User: The target is UPF0102 protein E6Q06_03915 from Candidatus Moranbacteria bacterium: MWNSADIGRAGEDAAAKHLTAHGYRIRERNYANIRGIRLGEIDIVAERKGEIVFVEVKAVFLDSGKESRLPEWQVNRSKLRKMEKAAGAYLKERKIEDRDYSFDVVAVTFRPGKEPEIRHLDHVFFS

The starting nanobody is: QVQLQESGGGLVQAGGSLRLSCAASGNFDSGSPMGWYRQAPGKEREFVAAIKGGGSTRYADSVKGRFTISRDNAKNTVYLQMNSLKPEDTAVYYCASPDLSYWGQGTQVTVSS

Computed backbone of the complex, before any changes:
């Protein structure tokens, strides 16, 4: 049985593979601002067709005897606001503030003996 | 609570046009972003278009140049003008609120060849 850290790492790996297979280029993983201001974290920073894409990865392991709610593309509003601030910090730190950007959610479901199920919701929007 | 009501779907021939509407009611801020997603049978729900309160828009690559999103802030309504429709545009179209907290029930668009 995988612990939550193992599920999270496997989920990010699966999401990165999915993104690459769909024409995204991975720029960074697990970005966090370290300049003494706590702004939040971004699981994956990618790029596609000149656009920077900030990706939230959600992962769950469902064994055969249990069915719980699958990870959905819904993201906690507070989490999204922290991601937006972290995205701003990323763009400034990398000196690419003029680039277009968007936010995606990738939900990964693991089941015993099966390939991961990927649900990818692109261009999540908020305020 | 926010309620979103889509309308304007239907059957249309390829090359034709439809205009979808989404009216927001309840505790909805009139300047909030709104958008459209769609889902074809057996496929994932995918982004189509969004508009912010200030009027800036975004489109999926597959619909750029054919679809136009607009809004009427006085009516809390967004519109999706769909031109040059293709059979691959066949889907249930859903209106969505910011952060995707609220969805409409969907309106069916069917494009026949």

Where is the site?

Advisor: It spans the target's C-terminal stretch, Ile118 to Ser127, strand residues including Glu51 and Tyr101, the Trp73 loop and the helix bearing Arg77. All structures and outcomes here are computed, with each replacement's effect inferred from modelling rather than measured. The starting nanobody has no reliable placement on the target. Numbering is sequential along each chain, not an antibody scheme.

User: What does P33A, in CDR1, do in round one?

Advisor: The modelled interface improves, and this becomes the working design. A pose emerges in which the binder's Ala33 rests against the target's Phe125 and Ser127. Removing proline's ring may let the loop adapt to them.

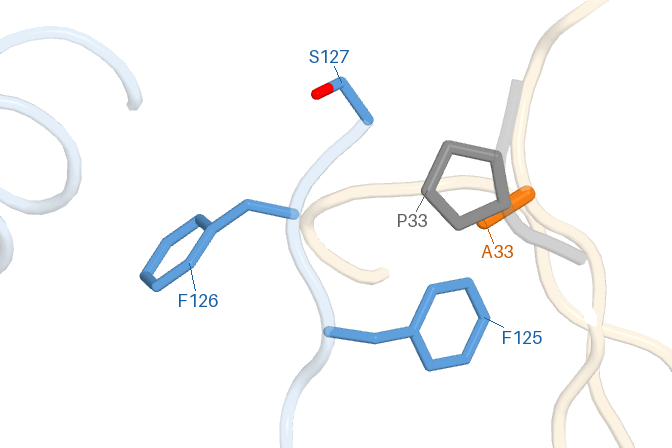
P33A near target Phe125, Phe126 and Ser127, with the old side chain gray, the new one orange and target residues blue. In every panel, a dashed line is a polar contact in that particular model; some don't hold up in repeat predictions, and the text doesn't count them.

User: Next, R58K in CDR2?

Advisor: It ranks about level, so the binder keeps Arg58. Both arginine and lysine form a salt bridge with the target's Glu51 and a hydrogen bond to its Tyr101 backbone. Either long, positive side chain seems to serve.

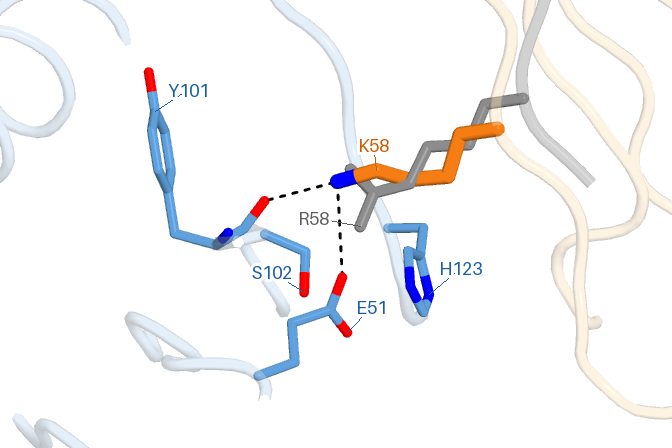
R58K with target Glu51 and Tyr101.

User: And R58Y?

Advisor: That scores far below the working design. No dependable pose remains. Tyrosine cannot replace the salt bridge to the target's Glu51, and its rigid ring may fit poorly where a flexible chain lay.

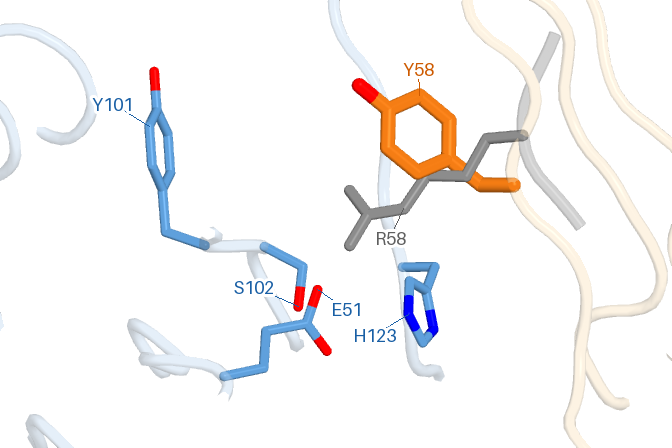
R58Y with target Glu51 and Tyr101.

User: What about K52I, also in CDR2?

Advisor: It underperforms in silico and is dropped. The binder's Lys52 only grazes the target's Ser127, while isoleucine makes no consistent contact. The binder's Arg58 also loses its bridge to target Glu51, so the cost may be indirect.

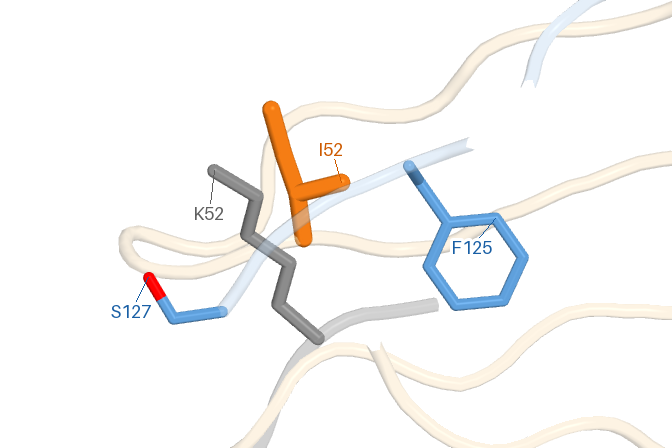
K52I near target Phe125 and Ser127.

User: How does D99G fare in CDR3?

Advisor: The ranking is essentially unchanged, and Asp99 stays in the binder. Glycine gives up packing and a salt bridge with the target's Arg77, but retains the backbone-to-backbone hydrogen bond with its Phe125. That bond needs no side chain, which may explain the tolerance.

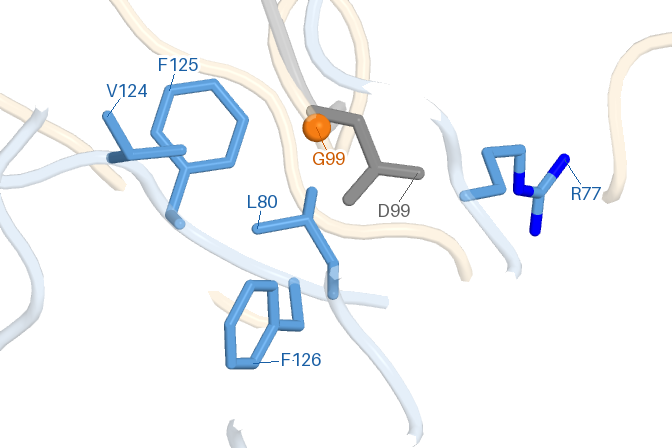
D99G with target Arg77 and Phe125.

User: What if A33G, G35A, P98T and L100W come together?

Advisor: The modelled interface deteriorates sharply, and the set is discarded. The binder has no settled pose. All four original residues touch the target's Phe125, with Leu100 also lying against target Leu121 and Val124. Added bulk or altered loop flexibility could spoil that fit, but no single replacement can be blamed.

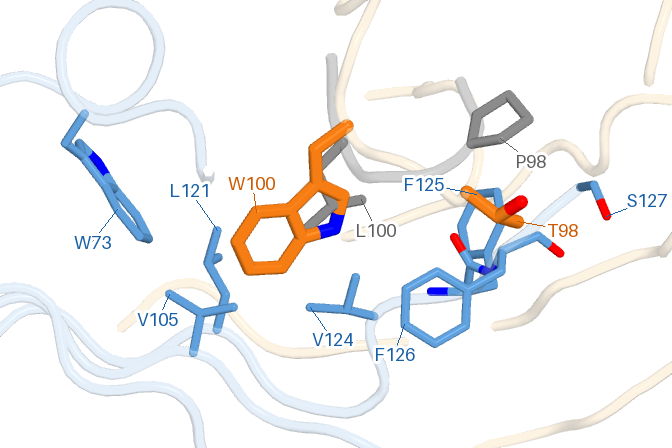
L100W and P98T, laid onto the earlier design's pose, near target Leu121, Val124, Phe125 and Ser127.

User: And M34F, in CDR1?

Advisor: It ranks worse, so methionine remains. Either residue merely brushes the target's Phe125. The binder's framework Tyr37 gains packing on that ring but loses its hydrogen bond to the target's Asp122 backbone, suggesting that the bulkier residue shifts its neighbours.

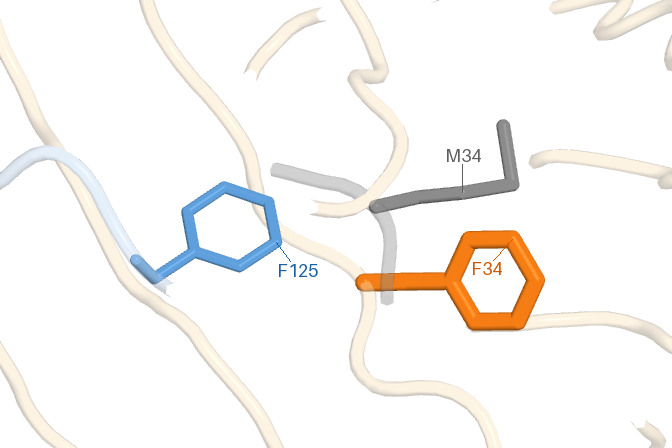
M34F near target Phe125.

User: What happens with A50S, in CDR2?

Advisor: It scores far above the working design and takes its place. Serine sits against the target's Phe125, as alanine does. Elsewhere, the binder's Ala96 now packs on that ring, and its Asp99 switches salt-bridge partner from target Arg77 to Arg81. The binder may be seated better, though these contacts don't fully explain so large a gain.

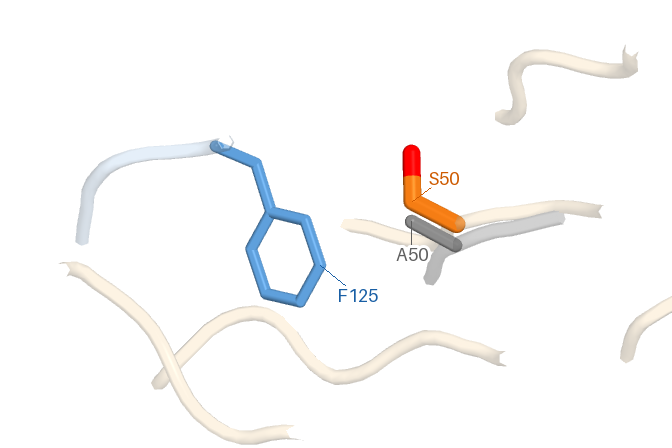
A50S beside target Phe125.

User: How does D99G do on this background?

Advisor: This time it underperforms in silico and is not kept. The backbone bond to the target's Phe125 survives, but the bridge to its Arg81 and packing on its Arg77 go. The binder's Ala96 and Pro98 also stop packing on that phenylalanine, although its Leu100 starts. The aspartate's value apparently depends on its surroundings.

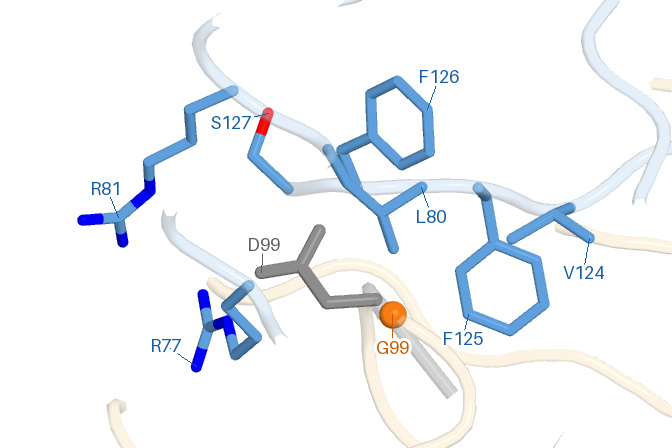
D99G with target Arg77, Arg81 and Phe125.

User: What about R58K, P98N, D99G and S101G together?

Advisor: They rank much worse, leaving the working design as it is. The binder's Lys58 preserves arginine's contacts. However, its Asn98 leans on the target's Arg77 instead of Phe125, Phe126 and Ser127, Gly99 has no bridge to target Arg81, and Gly101 makes no lasting contact. CDR3 plausibly becomes too loosely anchored, despite extra packing on target Phe125 elsewhere.

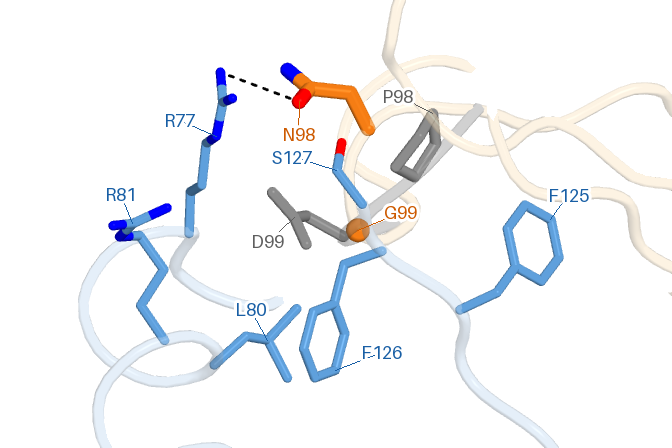
D99G and P98N near target Arg77, Arg81, Phe125 and Phe126.

User: And G35F, S50I, A96M and S101Y?

Advisor: The variant scores far below the working design and is set aside. The prediction no longer settles on a pose. The binder's small Gly35, Ser50 and Ala96 all border the target's Phe125, while its Ser101 skims target Arg77. Enlarging all four probably crowds the interface, though their separate effects are unknown.

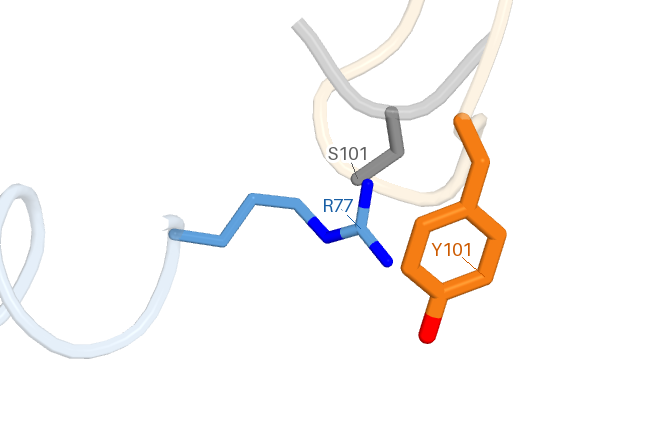
S101Y, laid onto the earlier design's pose, near target Arg77.

User: What comes of A33E, S97G, D99E and S101D?

Advisor: The result is about even, and none is adopted. The binder's Glu33 hydrogen-bonds to the target's Phe126 backbone, and its Asp101 pairs with target Arg77. Its Glu99 keeps the bridge to target Arg81 and adds hydrogen bonds to Ser127, but approaches the like-charged Glu84. Meanwhile, the binder's Arg58 loses both of its polar links. Gains and losses seem to cancel.

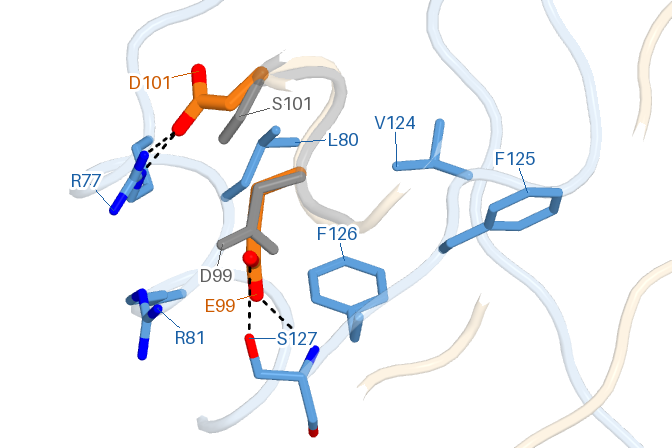
D99E and S101D with target Arg77, Arg81 and Ser127.

User: How about G31N, R58K, D99G and S101G?

Advisor: The modelled interface deteriorates greatly, so none carries forward. The binder's Lys58 bridges to both Glu51 and Asp100 of the target, while its Asn31 just reaches target Ser127. But CDR3 loses its bridge to target Arg81 and some packing on Phe125 and Phe126, and the binder's Arg45 leaves target Leu121. Those losses appear to outweigh the extra charge pair.

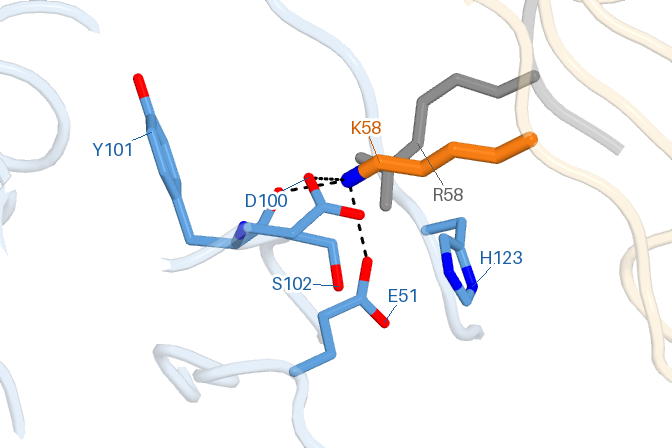
R58K with target Glu51, Asp100 and Tyr101.

User: And S32D, P98D, D99G and S101E?

Advisor: This combination outperforms the working design in silico and replaces it. The binder's Asp32, previously a serine without steady contact, joins Asp98 and Glu101 in salt bridges to the target's Arg77. Binder Asp98 also packs on target Phe126 and hydrogen-bonds to Ser127, while Gly99 retains the backbone bond to target Phe125. Surrounding one arginine with carboxylates may more than offset the lost bridge to target Arg81, but the round doesn't separate the contributions.

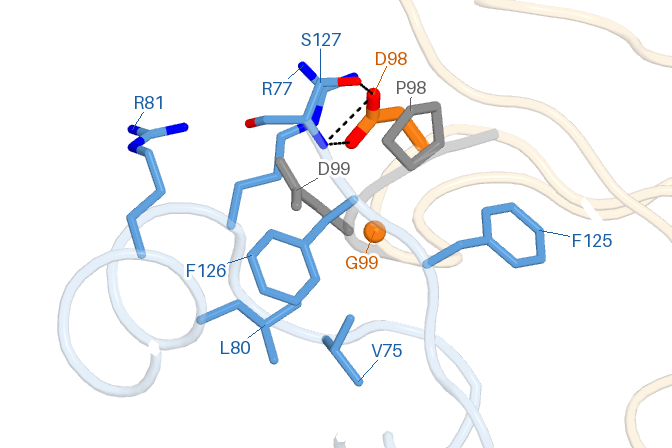
P98D and D99G with target Arg77, Phe125, Phe126 and Ser127.

User: What does G35V do, in CDR1?

Advisor: It ranks far worse and is rejected. No convincing pose is left. The binder's Gly35 lies at the edge of the target's Phe125, so a branched side chain likely takes space the ring needs. Both earlier sets that enlarge this position also lose the pose, and here the replacement acts alone.

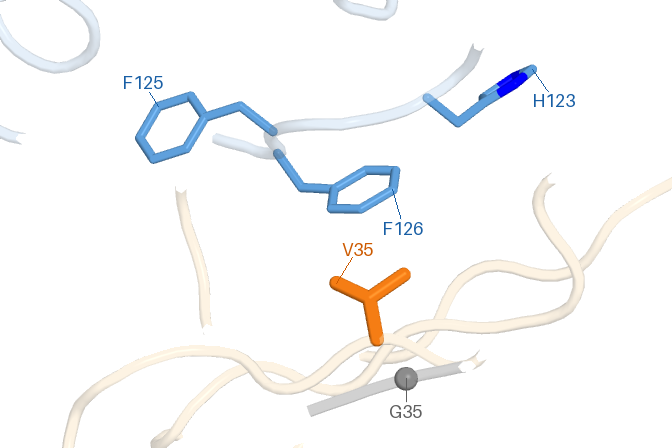
G35V near target His123, Phe125 and Phe126.

User: And D98T, in CDR3?

Advisor: It underperforms by a wide margin in silico, so the binder retains Asp98. Threonine keeps a hydrogen bond to the target's Ser127 backbone, but loses the other bond to that serine, the packing and the salt bridge with target Arg77. This suggests the aspartate is central to the acidic cluster.

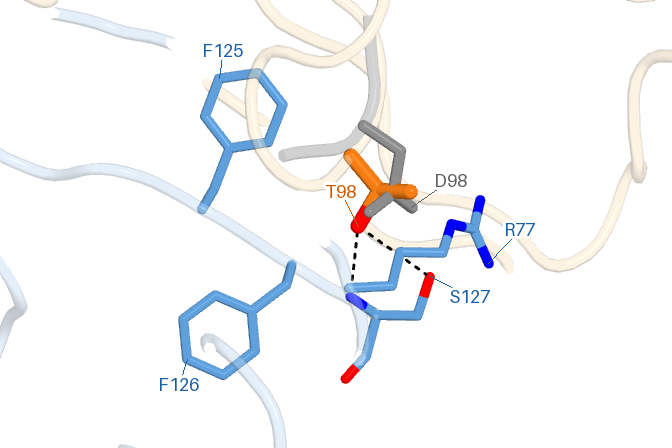
D98T with target Arg77, Phe126 and Ser127.

User: What about S97W, next door?

Advisor: It scores roughly the same, and serine stays. Both residues make only glancing contact with the target's Phe125. The tryptophan presumably points away from the interface, where its size neither helps nor hinders.

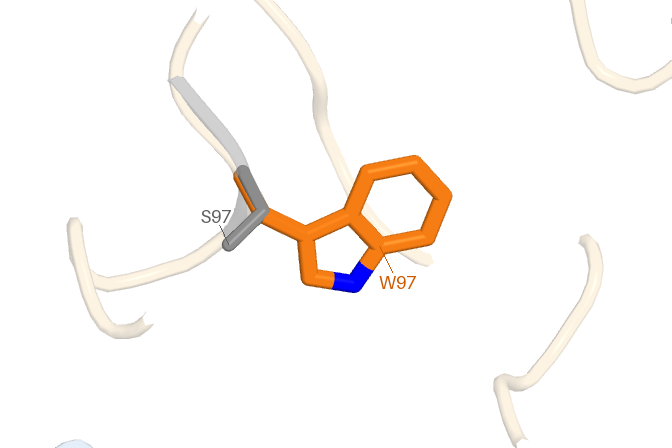
S97W, with no target residue close enough to be drawn.

User: Which design comes out best overall?

Advisor: The one carrying S32D, P33A, A50S, P98D, D99G and S101E. It ranks far better than the start, and its interface is confidently predicted.

Its sequence is: QVQLQESGGGLVQAGGSLRLSCAASGNFDSGDAMGWYRQAPGKEREFVASIKGGGSTRYADSVKGRFTISRDNAKNTVYLQMNSLKPEDTAVYYCASDGLEYWGQGTQVTVSS

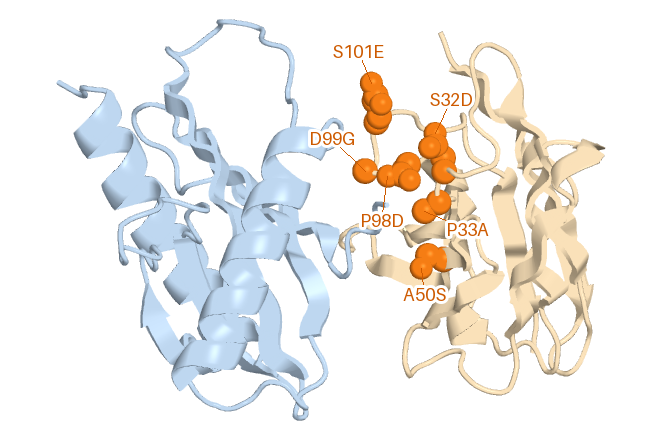
The whole final complex, with the target pale blue, the binder pale orange and side chains that differ from the start as orange spheres.

User: So what does this target want from a binder?

Advisor: The predictions favor a snug pocket for the target's Phe125, lined by the binder's Tyr37, Phe47, Ser50, Ala96 and Leu100, with glycine at 35 leaving room. Alanine is preferred to proline at binder position 33, and serine to alanine at 50. The framework extends the interface, with binder Arg45 and Trp103 against target Trp73 and Leu121, though these positions go untested.

Around that core, the predictions favor complementary charges. Acidic binder residues at 32, 98 and 101 meet the target's Arg77, with the clearest evidence for Asp98. A long, positive side chain at binder position 58 suits the target's Glu51. Binder position 99 supplies a backbone bond to target Phe125, and glycine there fares best with acidic neighbours.

The things to avoid in the binder are bulk at 35, tyrosine at 58, threonine at 98 and leaving CDR3 without acidic residues. Phe34 and Ile52 also carry a predicted cost, despite having little or no direct contact with the target.